The target is an HPt domain-containing protein from Tenacibaculum.

Target sequence: MKKLPDLSKFDEICDNDADFKNQMINILKKEFPNEQKLFYESFEAKKYKETAEIVHKLKHKVNLLNLEDGYLLASEFEKKLLNGSIELSDDFIDILTKIEQFLKKI

Starting antibody Fv, numbered sequentially along each chain: VH: EVQLVQSGAEVKKPGESLKISCKGSGYTFTSFWIGWVRQMPGKGLEWMGIIYPEDSVIRYSPSFQGQVTISADKSITTAYLQWSSLKASDTAMYYCARSDGVIAFDYWGQGTLVTVSS VL: DIVMTQTPLSSPVTLGQPASISCRSSQSLQDGKVPVKLSWLQQRPGQPPRLLIYDNTYRASGVPDRFSGSGAGTDFTLKISRVEAEDVGVYYCMQDRKYPYTFGGGTKVEIK

Backbone model:
């Protein structure tokens, strides 16, 4: 079963500074919807090189949310896009949906 | 074209205040971090801190916390580095650089040379 | 703070020959299965730094393929497969895995 998102990596990255952690989380909540929108726009337009660039940025947010296997899947999807393939797109979209739902709850 | 244009060279005396600037253009300024890096004469690079201008979220290097102030004015797409009281040891080249939070500093300003005569 | 140590301090090379620059971190830069947050910068004489490599192995836009990054854990390498006159300058590694971000001391590449 795929792991659910969590905030445990933020404590390490933010050096256990709770105020900075909250500021970083708020930045994530603001940036993710915009990047998700850009992903769908480029993907639906079949601009797969542009899509791969957006996937590259999104996968680091996947990692920030402690989804290491999701990061690896996103990295493989990025490679597929650069070769003109959409293999793994449904799995990647699934990851984005889980993150979207998680960010709404926090 | 992404550009970071810094204010001109400064010659100051110890105890004086100073504010130097870094103006971003050719990109959405509020979507990127701006970092400040010091290079003392003949020395390497030192990370001073970083700002996210949209929210004014700032993180300082411990070595520079309380020594400088980092700020931004997003209405004119400009980041700032400021000293309240300069020391001779503040003589250095100061760079600003952009980050999207994923790629390390991908674009750099031309530098601002600050000379503090002792 | 993560201390970054570069060797050598100076690397004189003959045009067209390879150069290799080492960077060692005081703590592992591994973050599970994800890429290492390590960058390589080039500073040509009288110029600001320029990004060459990010995430250990990814070339920045416009960087020639003669530049490559490799390594894992605490030991990292920048290679220039065939040094050209324009490659003269100082090269820095930088970690961006944890705040504060820290740089190596630099390696001067020069033509002999």
């Amino acid at each position: 079963m795929k792991k659910l998102p969590d905030l445990s990596k933020f404590d390490e990255i933010c050096d256990n500074d709770a105020d900075f952690k909250n500021q970083m989380i708020n930045i994530l909540k603001k940036e993710f919807p915009n990047e998700q929108k850009l992903f769908y726009e480029s993907f639906e337009a079949k601009k797969y090189k542009e899509t791969a660039e957006i996937v590259h940025k999104l996968k680091h947010k996947v990692n920030l949310l402690n989804l290491e296997d999701g990061y690896l899947l996103a990295s493989e999807f990025e490679k597929k896009l650069l070769n003109g393939s959409i293999e793994l797109s449904d799995d990647f979209i699934d990851i984005l949906t889980k993150i979207e739902q998680f960010l709404k709850k926090i | 074209e992404v550009q970071l244009v810094q204010s001109g060279a400064e010659v100051k005396k110890p105890g004086e205040s100073l504010k130097i600037s870094c103006k971003g253009s050719g990109y959405t300024f509020t979507s990127f971090w701006i970092g400040w890096v010091r290079q003392m004469p003949g020395k390497g690079l030192e990370w001073m801190g970083i700002i996210y201008p949209e929210d004014s979220v700032i993180r300082y290097s411990p070595s520079f916390q309380g020594q400088v102030t980092i700020s931004a004015d997003k209405s004119i797409t400009t980041a700032y580095l400021q000293w309240s009281s300069l020391k001779a040891s503040d003589t250095a080249m100061y760079y600003c650089a952009r980050s999207d939070g994923v790629i390390a500093f991908d674009y750099w300003g031309q530098g601002t040379l600050v000379t503090v005569s002792s | 703070d993560i201390v970054m140590t570069q060797t050598p301090l100076s690397s004189p090379v003959t045009l067209g020959q390879p150069a290799s620059i080492s960077c060692r971190s005081s703590q592992s830069l591994q973050d599970g299965k994800v890429p290492v947050k390590l960058s390589w910068l080039q500073q040509r004489p009288g110029q600001p730094p320029r990004l060459l490599i990010y995430d250990n192995t990814y070339r920045a836009s416009g960087v020639p393929d003669r530049f490559s990054g490799s390594g894992a854990g605490t030991d990292f390498t920048l290679k220039i497969s065939r040094v050209e006159a324009e490659d003269v300058g100082v090269y820095y590694c930088m970690q961006d895995r944890k705040y504060p971000y820290t740089f190596g001391g630099g390696t001067k590449v020069e033509i002999k």

All structures and binding outcomes described here are computational predictions, not experimental measurements.

The first candidate carries VL D31E in CDR-L1, where the aspartate forms a salt bridge with target K9 and a hydrogen bond to target N63. With this swap, the predicted hold on the target is essentially unchanged, and the starting design remains the running best. Glutamate keeps the bridge and lies against K9, but loses the N63 bond and approaches the like charge of target E12. These effects may cancel.

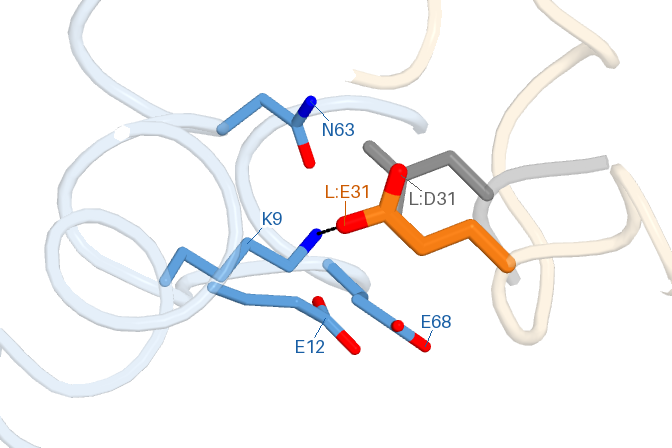
VL D31E is shown with the old side chain in gray, the new one in orange, and target K9, E12, N63 and E68 in blue. These views use one predicted model apiece and draw its polar contacts as dashes; the text counts only contacts that most of the models share.

VH R59V replaces a CDR-H2 arginine that hydrogen-bonds to the backbone of target C14, pairs with target D15 and rests on target F20. The computed verdict is a greatly impaired binder, and arginine stays. The variant cannot be placed reliably on the target. A short, neutral valine presumably lacks the reach and charge for these contacts.

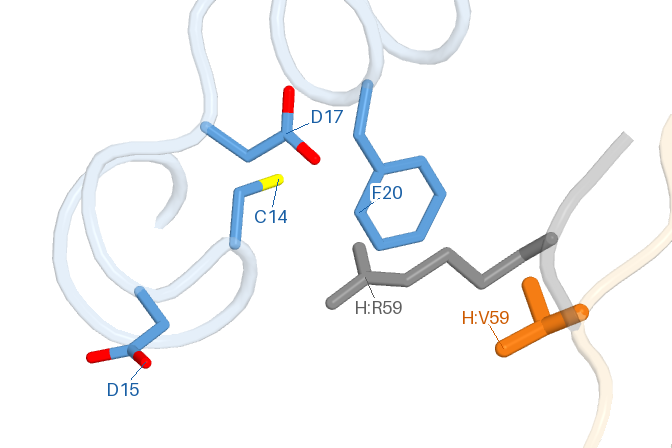
VH R59V is shown with target C14, D15, D17 and F20.

VH V102A shortens a CDR-H3 side chain that sits against target H60. The swap is expected to strengthen binding, and this candidate becomes the running best. Alanine still meets H60, while VL V34 gains contact with target E68 and VH R59 loses its bond to target C14. The smaller residue may let the loop settle more comfortably against the target helix.

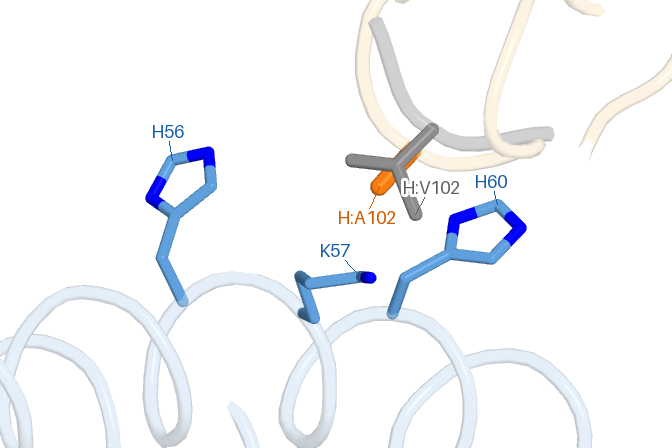
VH V102A appears beside target H56, K57 and H60.

In CDR-L2, VL Y58L removes a ring that lies against target H56. The modelled hold stays about the same, so the swap is not kept. Leucine finds no consistent partner, and two other contacts lapse: VH D100 with target K57, and VL Y54 with target H56. VL Y99 gains packing and a backbone hydrogen bond with target I13, which may compensate.

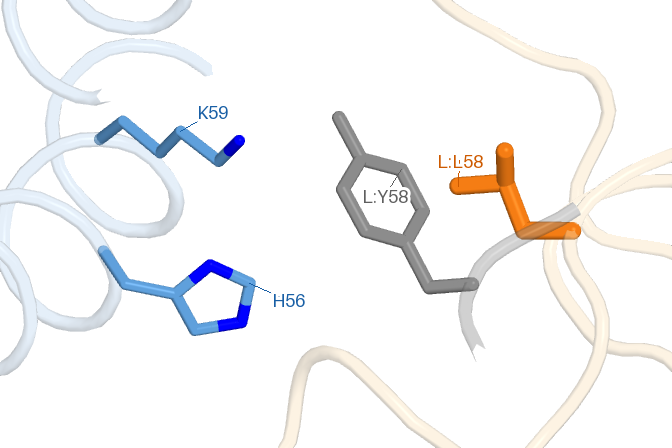
VL Y58L is shown with target H56 and K59.

VH Y52S alters a CDR-H2 tyrosine that contacts target I27 and hydrogen-bonds to target E31. The predicted verdict is a severely impaired binder, and the candidate is set aside. No dependable binding arrangement emerges. Serine has a hydroxyl but is probably too short to bring it to E31 or to cover I27.

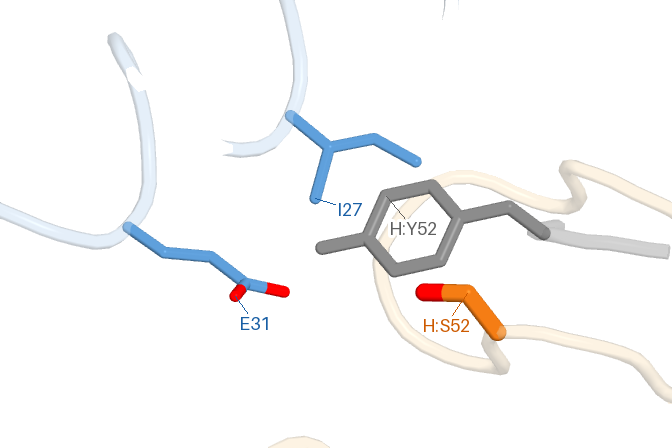
VH Y52S is shown with target I27 and E31.

VH Y52M puts a flexible, nonpolar chain in place of the same tyrosine at target I27 and E31. Binding is expected to weaken, so tyrosine is retained. Methionine preserves the I27 contact without the E31 bond. The penalty is milder than with serine, suggesting that both nonpolar bulk and a well-placed hydroxyl contribute.

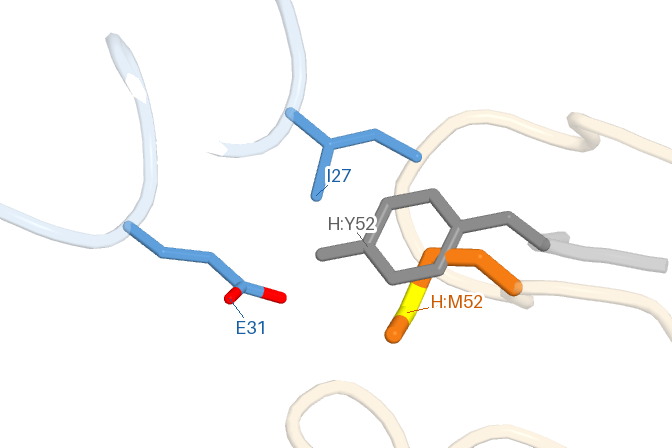
VH Y52M is shown with target I27 and E31.

VL R97Y exchanges a CDR-L3 arginine that forms a salt bridge with target E12. The predicted hold tightens, and the swap joins VH V102A in the running best. Tyrosine hydrogen-bonds to E12 instead. Elsewhere, VL D31 is no longer close to the like charge of target E68, and VL K33 loses its bridge to target D69. The gain may reflect a better fit at E12 or the eased repulsion.

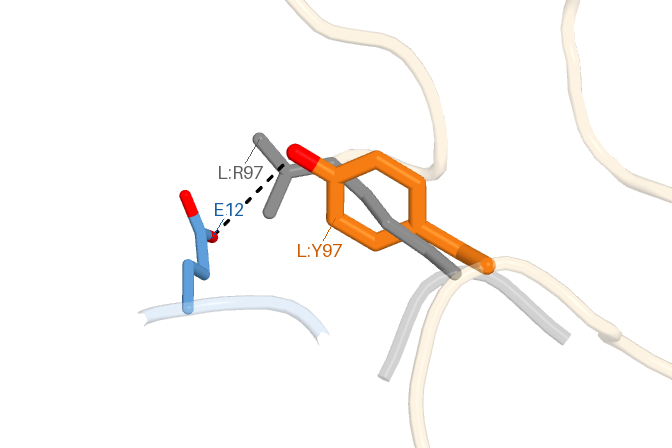
VL R97Y appears beside target E12.

VH D100S removes the charge from a CDR-H3 residue that leans on target K57. The computed verdict is an equivalent binder, and the running best stands. Serine only grazes K57, which suggests that the aspartate's contact contributes little.

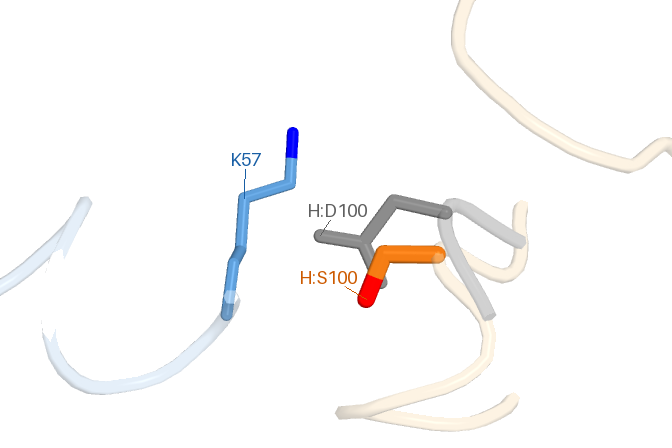
VH D100S appears beside target K57.

VL P35V replaces a CDR-L1 proline nestled against target H60 and Y71. Binding is expected to stay much the same, and proline is kept. Valine contacts target N63 and Y71. VL D31 gains a hydrogen bond to N63 as VL K33 loses its backbone bond to target E68, so the loop seems to trade contacts of similar value.

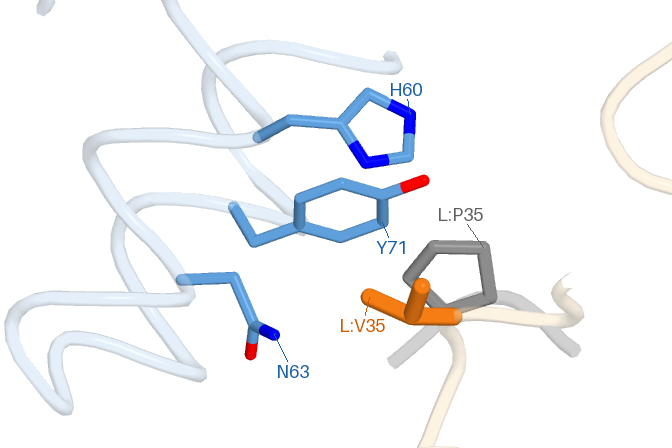
VL P35V is shown with target H60, N63 and Y71.

VH S31D adds a negative charge in CDR-H1, where serine only skims target E31 and K57. With this swap the modelled hold loosens, and it is not carried forward. Aspartate is just as marginally engaged with both residues, so the contacts do not explain the loss.

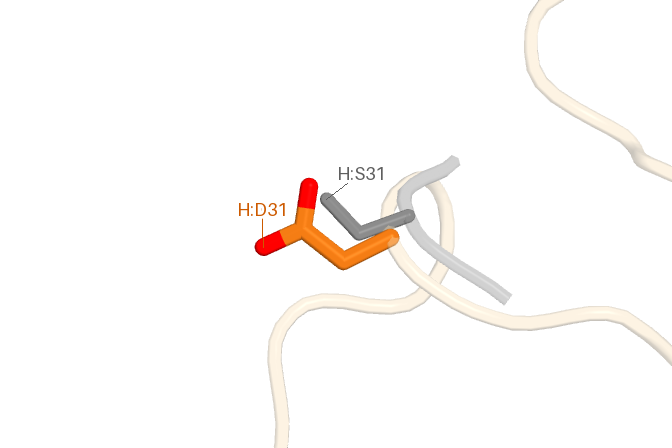
VH S31D is shown with no target residue close enough to be drawn.

VL V34G strips a CDR-L1 side chain that lies against target E68 and Y71. The predicted verdict is an improved binder, which becomes the running best. Glycine merely brushes target N63 and Y71, but the adjacent VL K33 exchanges its backbone bond to E68 for packing on that residue and regains its salt bridge with target D69. Less bulk or a freer backbone may help the loop position this lysine.

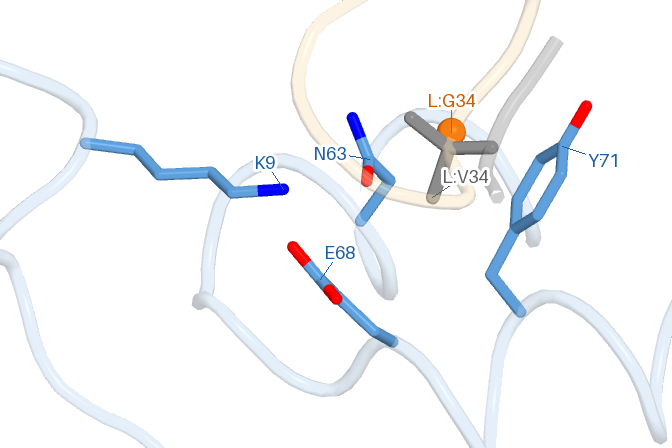
VL V34G is shown with target K9, N63, E68 and Y71.

VH D55T changes a CDR-H2 aspartate that is salt-bridged to target K30. Binding is expected to be roughly unchanged, and aspartate stays. Threonine rests against K30, and VL K98 picks up a bridge to target D15. The original pairing may be dispensable because the neighbouring VH E54 can also bridge to K30.

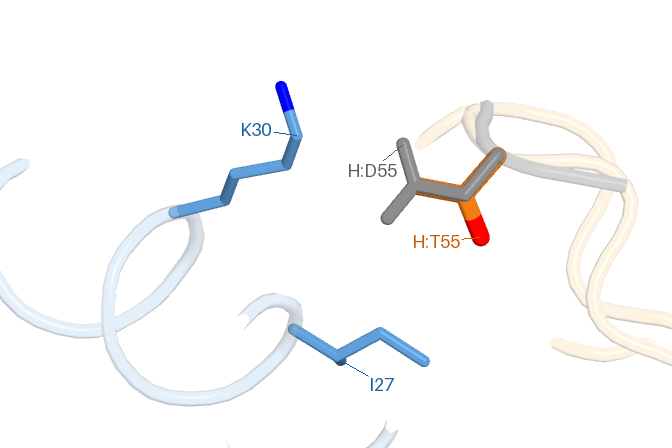
VH D55T appears beside target I27 and K30.

VH V57R introduces a long, charged side chain in CDR-H2, where valine fits against target F20, Q23 and I27. The predicted hold loosens sharply, and the swap is dropped. The variant's placement is too uncertain to assign contacts. Arginine is probably too large and too polar for this mostly hydrophobic patch.

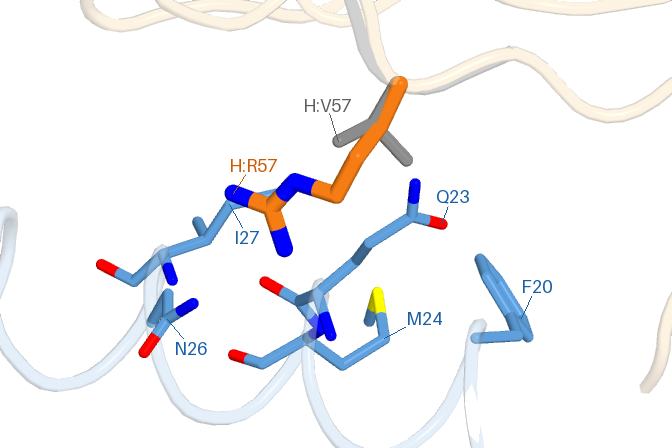
VH V57R is laid onto the earlier design's pose, with target F20, Q23, M24, N26 and I27.

VL D55N neutralizes a CDR-L2 aspartate that hydrogen-bonds to target H56 and H60. The computed verdict is a greatly impaired binder, and the running best is retained. Asparagine makes neither bond and only just reaches target Y71. VL P35 and K37 also lose their contacts with H60, and VL D31 its bridge to target K9. A new backbone bond from VH G101 to H60 and packing of VL Y97 on target E12 do not make up the difference. The carboxylate, which accepts hydrogen bonds at both oxygens, likely anchors the histidine pair as an amide cannot.

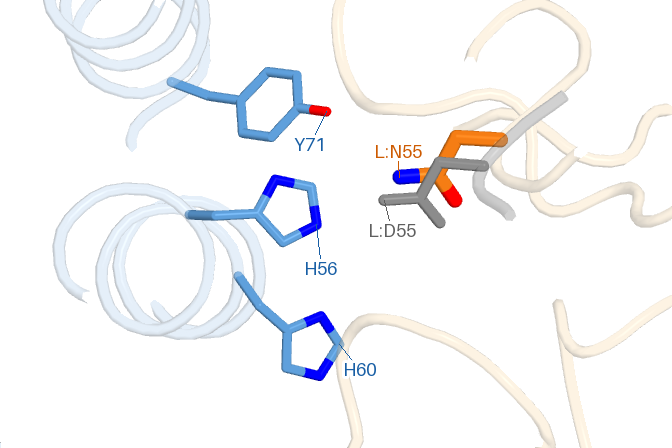
VL D55N is shown with target H56, H60 and Y71.

VH S31E returns to the CDR-H1 serine that lightly touches target E31 and K57. The swap is expected to leave binding about the same and is not adopted. Glutamate hydrogen-bonds to target N34, while VL D55 gains packing on target H56 and VL Y58 on target E78. Its extra reach may explain why it is tolerated where the equally charged aspartate is not.

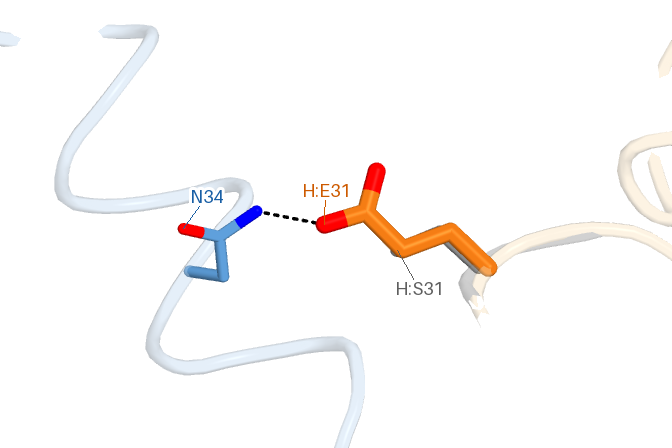
VH S31E appears beside target N34.

VH A102P replaces the CDR-H3 alanine that now contacts target K57 and H60. The modelled hold loosens, and alanine stays. Proline touches the same residues, so the contacts alone give no explanation. Since valine also ranks below alanine, extra bulk or backbone restriction may be unwelcome here.

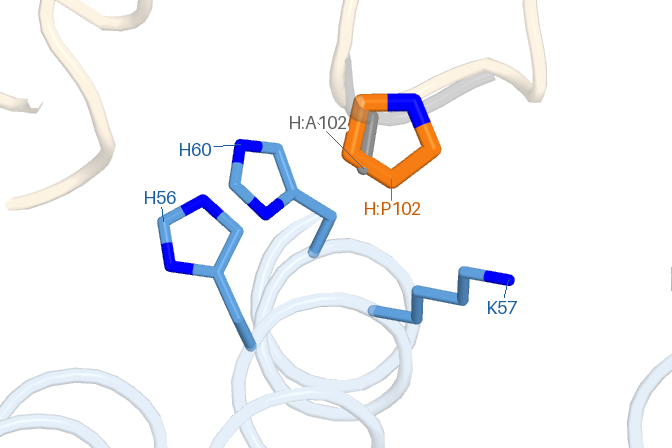
VH A102P is shown with target H56, K57 and H60.

The overall best design combines VH V102A with VL V34G/R97Y. It is predicted to bind far better than the start, and its interface is modelled with confidence.

Final sequence: VH: EVQLVQSGAEVKKPGESLKISCKGSGYTFTSFWIGWVRQMPGKGLEWMGIIYPEDSVIRYSPSFQGQVTISADKSITTAYLQWSSLKASDTAMYYCARSDGAIAFDYWGQGTLVTVSS VL: DIVMTQTPLSSPVTLGQPASISCRSSQSLQDGKGPVKLSWLQQRPGQPPRLLIYDNTYRASGVPDRFSGSGAGTDFTLKISRVEAEDVGVYYCMQDYKYPYTFGGGTKVEIK

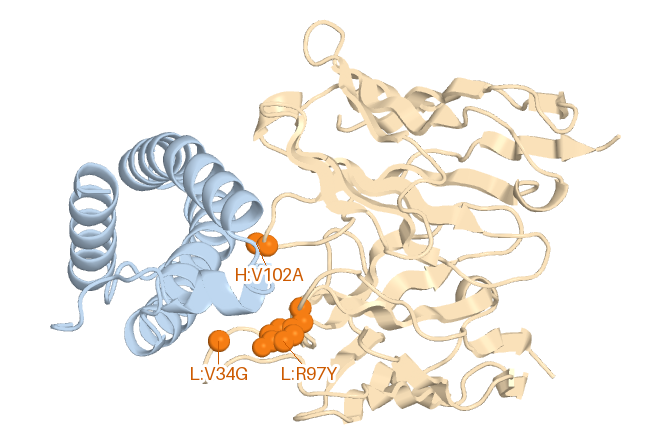
The final complex is shown with the target in pale blue, the binder in pale orange and the side chains that differ from the start as orange spheres.

Against this target, the predictions favor a binder anchored in two regions. The target's hydrophobic face at F20, M24 and I27 calls for a tyrosine at VH 52 that also bonds to target E31, a compact nonpolar residue at VH 57, and an arginine at VH 59 that lies on F20 and reaches target D15 or D17. VH W33 also covers this face, though it is untested. The target's H56 and H60 call for the carboxylate of VL D55.

Around these anchors, the predictions prefer alanine at VH 102, glycine at VL 34 and a hydrogen-bonding tyrosine at VL 97. VH 55 and 100 and VL 31, 35 and 58 each tolerate the one alternative tried, without clear gain. The changes to avoid are valine at VH 59, serine or methionine at VH 52, arginine at VH 57, proline at VH 102, aspartate at VH 31, and even the similarly sized asparagine at VL 55.